Scientist: The target is a DUF2237 domain-containing protein, with this sequence: MPFHPDPKINGLNVLGEPLASCCFSPITGYFRNGFCHTATTDLGQHTVCAEMTSEFLNFSQKVGNDLITPLPEHGFPGLQPGDFWCLCVTRWVEAYQNDMAPRVKLQACHQAVLAYVPLDLLMEYAV

The starting design is an 88-residue minibinder: GNKAAELKAIMREFAKKPPGDPGMKELRKRQRALRKGMSKAEHRRHVDFMEAFQRSVLEANPGFTEDDRAHFDAQIAKARQRVERRPD

Modelled complex:
């Protein structure tokens, strides 16, 4: 099996430009580096930089993606309204399908999102 | 129509604005109004533009996998189906 550098780590954003940071407080991202970088090991594709709302957080908890409860052993701080976080792309799509999708920081959404979500749809949710 | 060109201009404006810019709300309003006024033929051209732009962005990423490509192709196919079901 050949070794490949993981090419997703330094990808562009949904606009085709260098990926901007999402948030450092709380520090977010699959690599906990403040960016919605991804990798082939990131099965959830934590590529959508989204602004948390009470409505989304409560919805997410009800559908089995609890983002409110801290998990210190996993470095997860628990989120509050106003936080930005790198969400799994399929969880953002799920929220959209239920009229609960949070707004997004376009420049901080990894280009891999475009395989799942049309750019013009994301723009309707731009912060 | 010129509506496809106007939509491209709106997309370029989104790209220039930092997050939280007070003009974002107005851009979203303009985008919604523009799409509401588009004919079926204009929607077809918009899907063509989106496919070309999004494919260009995805293919510039060396991490674009065959699985990602399959999801993207399915996304575009669904978009085309939605356009063709529209009343003319």
């Amino acid at each position: 099996m050949p070794f490949h550098p993981d090419p997703k780590i330094n990808g562009l954003n949904v606009l085709g430009e260098p990926l901007a940071s999402c948030c450092f407080s709380p520090i977010t991202g699959y690599f906990r580096n403040g960016f919605c970088h991804t990798a082939t090991t990131d099965l959830g594709q934590h590529t959508v930089c989204a602004e948390m709302t009470s409505e989304f957080l409560n919805f997410s908890q009800k559908v089995g993606n609890d983002l409110i409860t801290p998990l210190p052993e996993h470095g997860f701080p628990g989120l509050q309204p106003g936080d930005f976080w790198c969400l799994c792309v399929t969880r953002w799509v799920e929220a959209y399908q239920n009229d609960m999708a949070p707004r997004v920081k376009l420049q901080a959404c990894h280009q891999a999102v475009l395989a799942y979500v049309p750019l013009d749809l994301l723009m309707e949710y731009a912060v | 129509g010129n509506k496809a060109a106007e939509l491209k201009a709106i997309m370029r404006e989104f790209a220039k604005k930092p997050p939280g810019d007070p003009g974002m709300k107005e851009l979203r309003k303009r985008q919604r109004a523009l799409r509401k006024g588009m004919s079926k033929a204009e929607h077809r051209r918009h899907v063509d533009f989106m496919e070309a732009f999004q494919r260009s962005v995805l293919e510039a990423n060396p991490g674009f996998t065959e699985d990602d490509r399959a999801h993207f192709d399915a996304q575009i196919a669904k978009a085309r189906q939605r356009v063709e079901r529209r009343p003319d």

How does it sit?

Colleague: These structures and binding effects are all predictions, and they may be mistaken. The binder lays four helices and their loops against the target's C-terminal region. Its Met11, Phe14 and Phe53 cover the target's Leu119, Met123 and Ala126, while its Arg35 forms salt bridges with the target's Asp120 and Glu124. Its fourth helix runs along target residues 114 to 118.

Scientist: Say whether Ala15→Asp in the binder hurts or helps predicted binding.

Colleague: It hurts badly. Ala15, in the first helix, only grazes the target's Leu15 and Gln107, and with aspartate the binder has no reliable placement. A charge may be hard to accommodate so near that leucine.

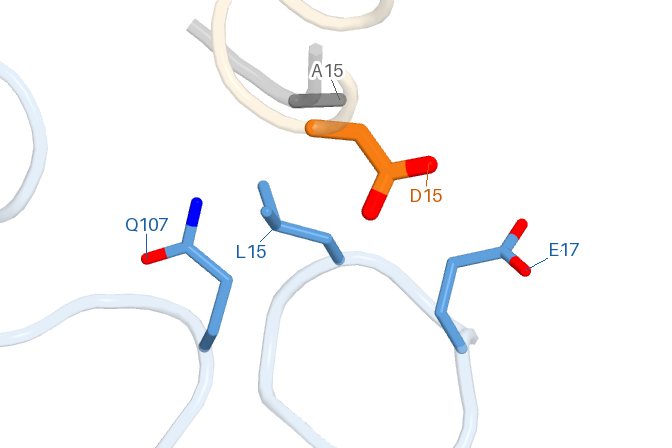
Ala15→Asp beside the target's Leu15, Glu17 and Gln107, with the old side chain gray, the new one orange and target residues blue. The close-ups each come from a single predicted structure, whose polar contacts are dashed; some don't hold up in repeat predictions, and the text doesn't count them.

Scientist: If the running best, still the starting design, acquires His71→Phe, which way would binding move?

Colleague: Sharply downward, most likely. His71, in the fourth helix, rests against the target's Tyr116, and phenylalanine leaves the docking uncertain. Histidine's polarity or smaller ring may matter, though that contact alone doesn't explain the drop.

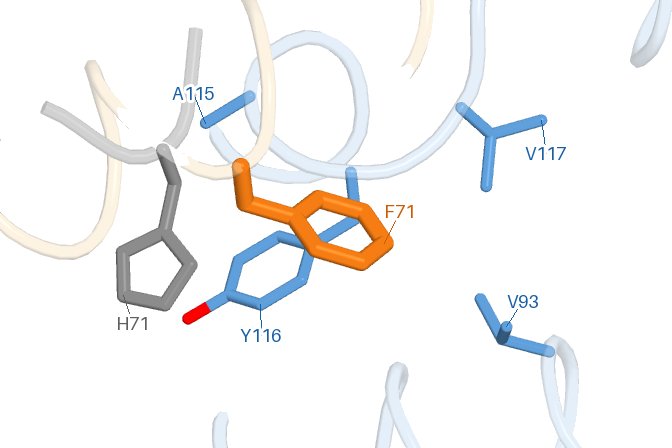
His71→Phe with the target's Ala115, Tyr116 and Val117.

Scientist: After Gln54→Arg, does the binder bind more or less avidly?

Colleague: Less avidly, the predictions suggest. Gln54, in the third helix, hydrogen-bonds to the backbone of the target's Leu114 and Leu119 and lies against Leu114 and Pro118. Arginine keeps only the Leu114 bond. It can donate hydrogen bonds but not accept them, which may be why it loses Leu119.

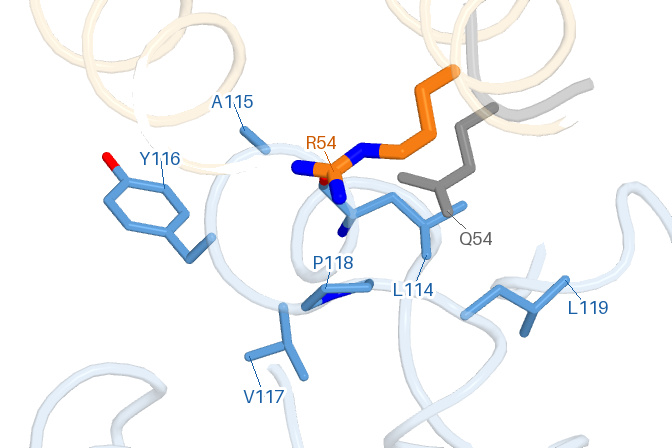
Gln54→Arg with the target's Leu114, Pro118 and Leu119.

Scientist: Do Arg28→Tyr and His71→Val together hurt or help?

Colleague: They are predicted to hurt greatly, leaving no dependable binding arrangement. Arg28, in the second helix, touches the target's Glu124 and bonds to the Ala126 backbone, despite sitting near the like-charged Arg103. Tyrosine could relieve that repulsion but lacks arginine's flexible reach. Valine removes the ring beside the target's Tyr116, so either mutation could be responsible.

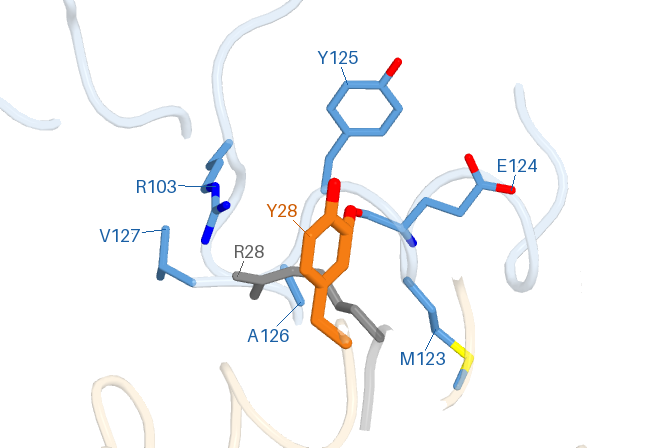
Arg28→Tyr with the target's Arg103, Glu124 and Ala126.

Scientist: Suppose the running best acquires Pro19→Glu and Phe72→Trp. Where would binding go?

Colleague: Far downward, most likely. Pro19 sits in a loop against the target's Lys105 and Gln107, while Phe72 touches Ala115 and bonds to it backbone to backbone. The mutant finds no convincing position. Losing proline may loosen the loop, or tryptophan may crowd the fourth helix.

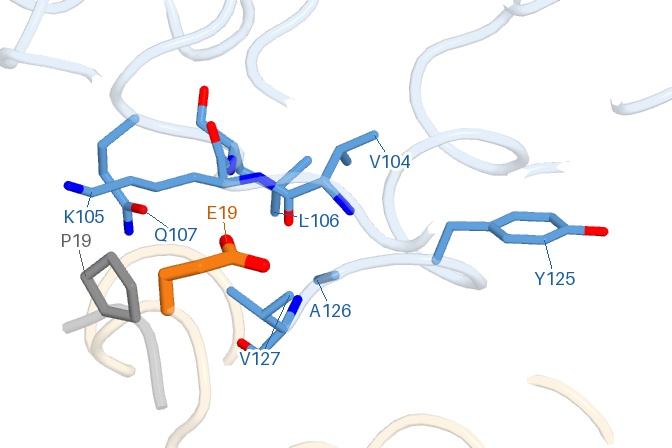
Pro19→Glu, overlaid on the earlier design's pose, with the target's Lys105 and Gln107.

Scientist: After Gln54→Glu, is binding more or less avid?

Colleague: More avid, by prediction, and this design becomes the running best. Glutamate gives up the bond to the target's Leu114 but keeps the one to the Leu119 backbone and nestles against both leucines. A carboxylate accepts hydrogen bonds well, which could suit a backbone NH. Contacts also come and go elsewhere, so the gain may not be wholly local.

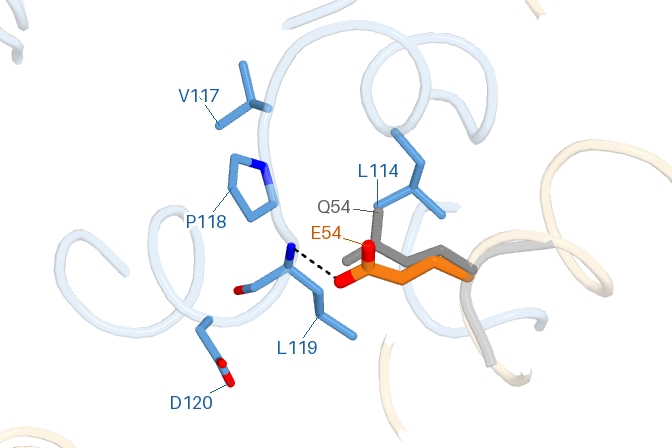
Gln54→Glu with the target's Leu114, Leu119 and Asp120.

Scientist: Say whether His46→Arg with Glu54→Phe hurts or helps.

Colleague: It hurts a great deal in the prediction. In the third helix, Arg46 turns histidine's hydrogen bond with the target's Asp120 into a salt bridge. But Phe54 touches only Leu114, and its ring cannot make the Leu119 bond. The binder shifts, and its Gly20 loses a backbone bond to the target's Val127. I suspect position 54, though neither mutation appears alone.

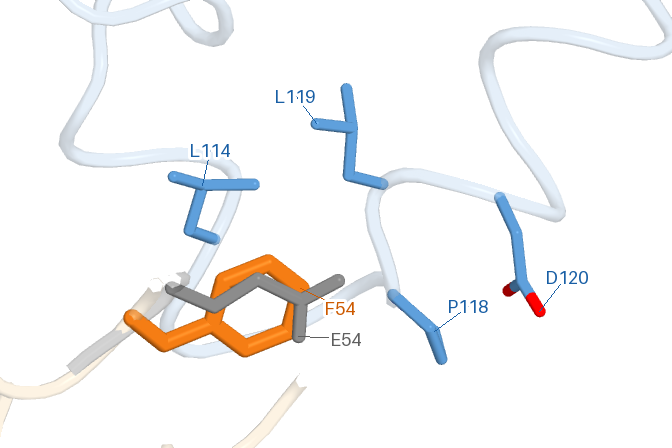
Glu54→Phe with the target's Leu114, Pro118 and Leu119.

Scientist: If the running best acquires Asp68→Met, which direction would binding take?

Colleague: Upward, most likely, so Met68 joins Glu54 in the running best. Here Asp68, in the fourth helix, has a salt bridge to the target's Lys8 and a hydrogen bond to Tyr116. Methionine instead lies against Ala115 and Tyr116, and the binder's Leu58 gains contact with Ala112. Covering this nonpolar patch seems worth more than those polar links.

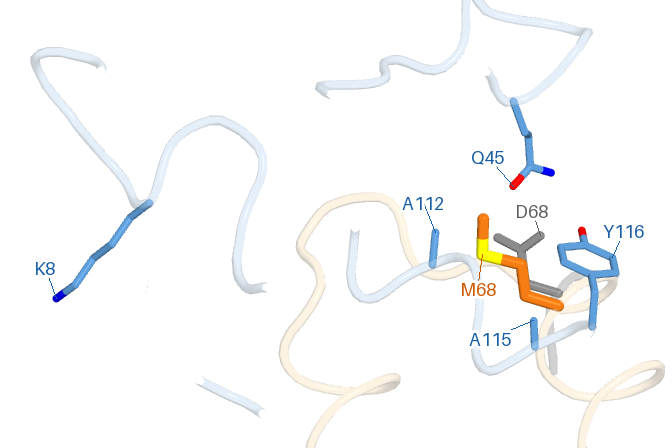
Asp68→Met with the target's Lys8, Ala115 and Tyr116.

Scientist: With Lys17→Asn and Ala60→Ser, does it bind more or less avidly?

Colleague: Much less avidly, going by the prediction, with no settled docking. Lys17, in a loop, bonds to the target's Gln107 through its own backbone, and Ala60, in the third helix, just brushes Leu12 and Gln111. Asparagine might alter the loop's shape, or serine weaken the helix, but the contacts don't say.

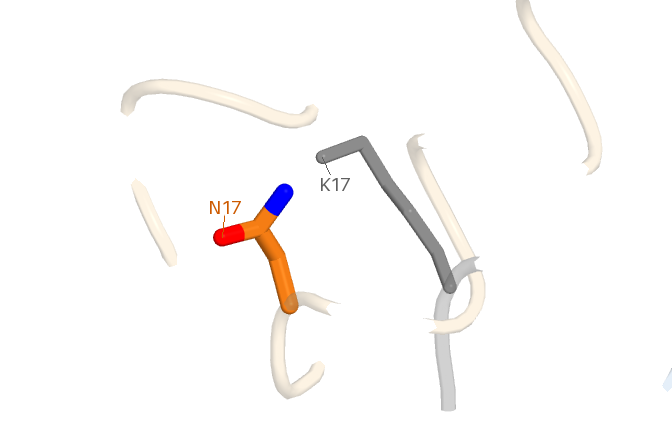
Lys17→Asn, overlaid on the earlier design's pose, with no target residue close enough to draw.

Scientist: Does Lys17→Asn paired with Arg28→Ile hurt or help?

Colleague: It is expected to hurt severely, and the binder's placement is again doubtful. Isoleucine's side chain cannot reproduce arginine's bond to the target's Ala126. Asn17 is common to this design and the previous one, but position 28 also changes in an earlier poor design, so both remain suspects.

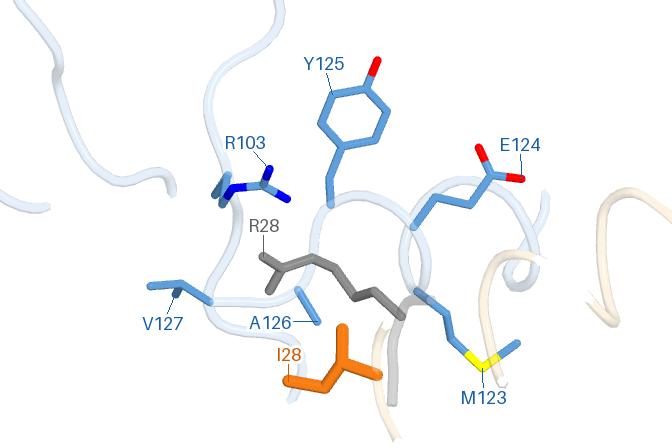
Arg28→Ile, overlaid on the earlier design's pose, with the target's Arg103, Glu124 and Ala126.

Scientist: Imagine the running best with Val57→Tyr and Met68→Asp. Which way does binding move?

Colleague: Steeply downward, most likely. Val57, in the third helix, fits against the target's Gly16 and Leu114, and the mutant has no trustworthy fit. Restoring Asp68 undoes an earlier gain, but designs with that aspartate can still dock, so the bulky tyrosine probably adds crowding.

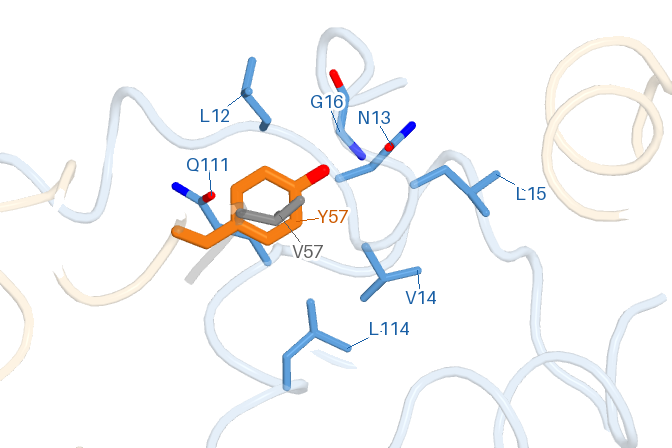
Val57→Tyr with the target's Gly16, Gln111 and Leu114.

Scientist: After Ala60→Leu, more avid or less?

Colleague: Apparently neither; predicted binding looks unchanged. Leucine makes fuller contact with the target's Leu12 than alanine does, and the binder's Val57 gains contact with Gln111. There seems to be room here but little reward, so Ala60 stays.

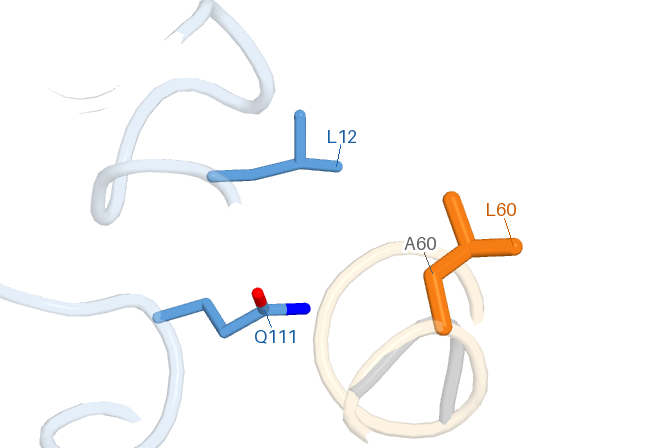
Ala60→Leu with the target's Leu12 and Gln111.

Scientist: Say whether Gln31→Leu with Gln75→Arg hurts or helps.

Colleague: It helps, in the prediction, and both enter the running best. In the second helix, Leu31 loses glutamine's bond to the target's Asp120 backbone but stays against Met123, a natural partner for a nonpolar side chain. In the fourth, Arg75 still lies along Tyr116, Val117 and Pro118, while the backbone partner changes from Ala115 to Leu114. The credit can't be divided between them.

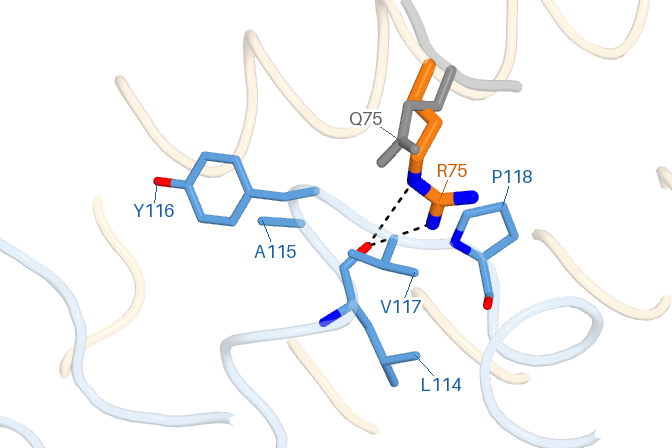
Gln75→Arg with the target's Leu114, Ala115, Tyr116 and Pro118.

Scientist: If that design acquires Leu31→Phe and Arg75→Leu, where would binding go?

Colleague: Probably nowhere; it stays flat, and neither is kept. Phe31 spreads beyond the target's Met123 to Asp120 and Glu124. Leu75 retains the contacts along Tyr116 to Pro118 but loses the Leu114 bond, and the binder's Gly20 lets go of Val127. Gains and losses may cancel.

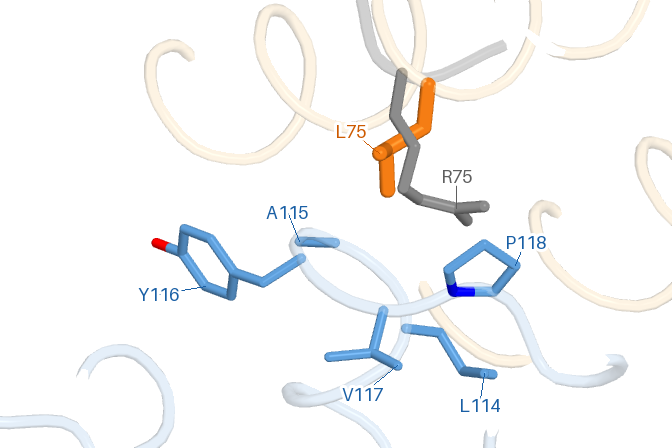
Arg75→Leu with the target's Leu114, Tyr116, Val117 and Pro118.

Scientist: After Lys17→Leu, is binding more or less avid?

Colleague: Neither, it seems; the prediction is about level. The bond to the target's Gln107 comes from the binder's backbone, so leucine preserves it. Lysine stays, though its charge appears dispensable.

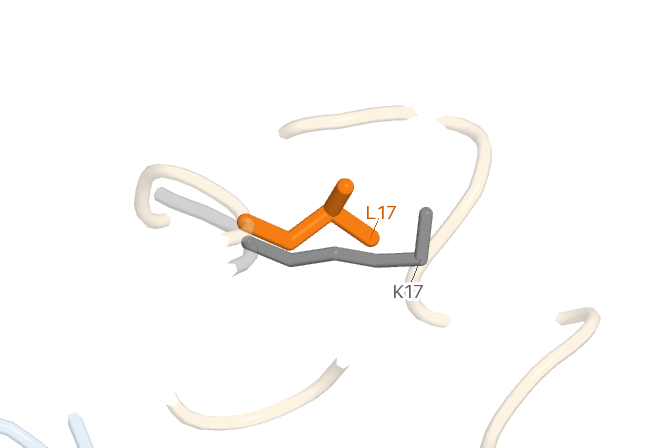
Lys17→Leu, with no target residue close enough to draw.

Scientist: Does Arg75→Asn hurt or help?

Colleague: Neither, as predicted, so Arg75 remains. The shorter asparagine gives up arginine's contacts and bonds to the target's Tyr116 backbone instead, while the binder's Phe72 loses its packing against Ala115. Position 75 looks forgiving.

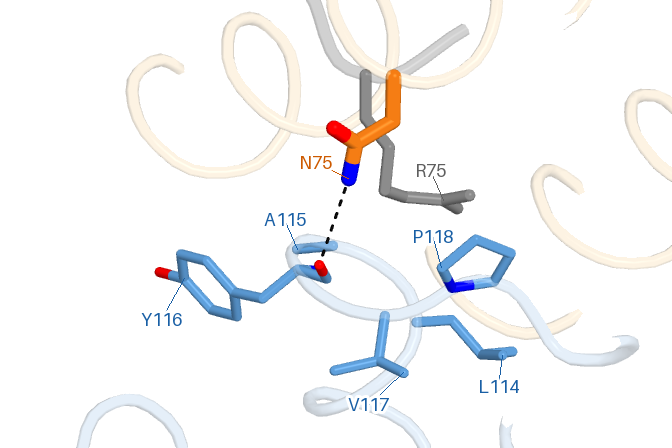
Arg75→Asn with the target's Leu114, Tyr116 and Pro118.

Scientist: Suppose the running best acquires Met50→Tyr and Phe53→Met. Which way would binding move?

Colleague: A long way downward, most likely. Both third-helix residues press against the target's Leu119, and Phe53 also reaches Leu15. With the pair changed, no credible docking emerges. This nonpolar cluster probably depends on shape, which either a rigid ring at 50 or a lost ring at 53 could spoil.

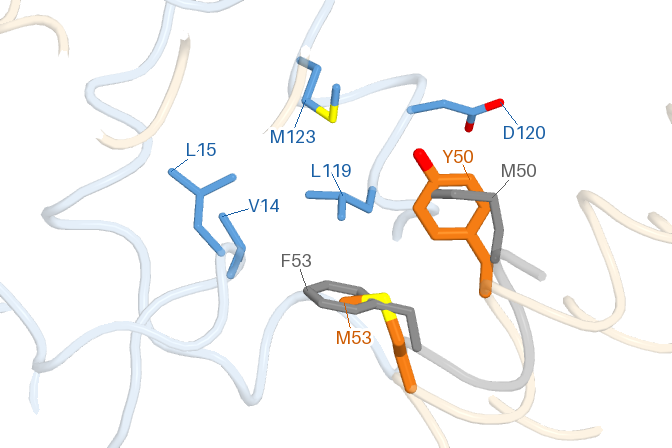
Met50→Tyr and Phe53→Met with the target's Leu15, Leu119 and Met123.

Scientist: With Lys17→Ile and Glu54→Asp, does it bind more or less avidly?

Colleague: Less avidly, the prediction indicates. Ile17 keeps the backbone bond to the target's Gln107. Asp54 is one carbon shorter than glutamate, loses Leu119 and hardly reaches Leu114, while the binder's Phe53 slips off Leu15. That suggests charge without reach isn't enough, although isoleucine may contribute.

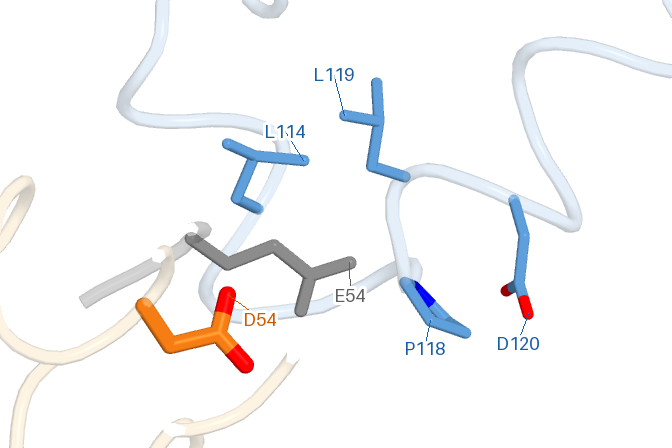
Glu54→Asp with the target's Leu114 and Leu119.

Scientist: Say whether Arg75→His hurts or helps.

Colleague: Neither; expected binding is about the same, and arginine stays. Histidine keeps the bond to the target's Leu114 backbone and the contacts with Tyr116 and Pro118, losing only Val117. A full positive charge seems unnecessary here.

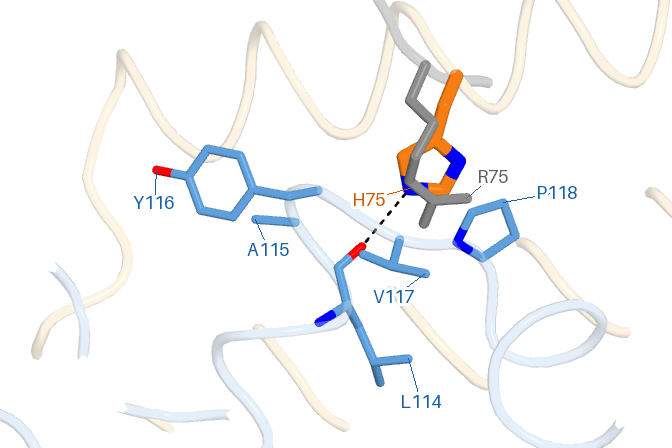
Arg75→His with the target's Leu114, Tyr116 and Pro118.

Scientist: Which design is best overall?

Colleague: The one carrying Gln31→Leu, Gln54→Glu, Asp68→Met and Gln75→Arg. It is predicted to bind far better than the start, with a confidently modelled interface. Its sequence is: GNKAAELKAIMREFAKKPPGDPGMKELRKRLRALRKGMSKAEHRRHVDFMEAFERSVLEANPGFTEDMRAHFDARIAKARQRVERRPD

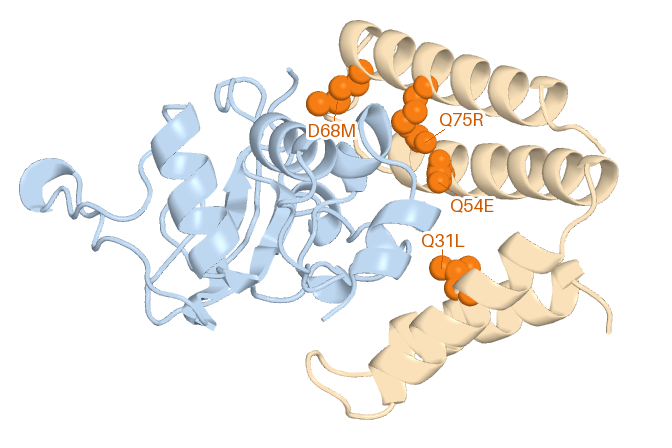
The whole final complex, with the target pale blue, the binder pale orange and side chains that differ from the start as orange spheres.

Scientist: What does this target want from a binder?

Colleague: The predictions favor nonpolar cover with well-placed hydrogen bonds. The binder's Met11, Phe14 and Leu31 cover the target's Met123, and its Met50 and Phe53 cover Leu119. Position 54 does best with glutamate, long enough to accept a bond from the Leu119 backbone. Position 68 prefers methionine to aspartate against the target's Ala115 and Tyr116, with His71 and Phe72 alongside. The binder's Arg28, Arg35 and His46 meet the target's acidic Asp120 and Glu124, and its loop at 17 to 20 holds on largely through backbone bonds.

Position 75 accepts varied side chains, and 17 and 60 tolerate leucine without predicted gain. The predictions argue against aspartate at 15, phenylalanine at 71 and arginine at 54. On evidence from paired mutations only, they also discourage asparagine at 17, aspartate or phenylalanine at 54, replacing Pro19, Arg28 or Phe53, and larger aromatic side chains at 50, 57 and 72.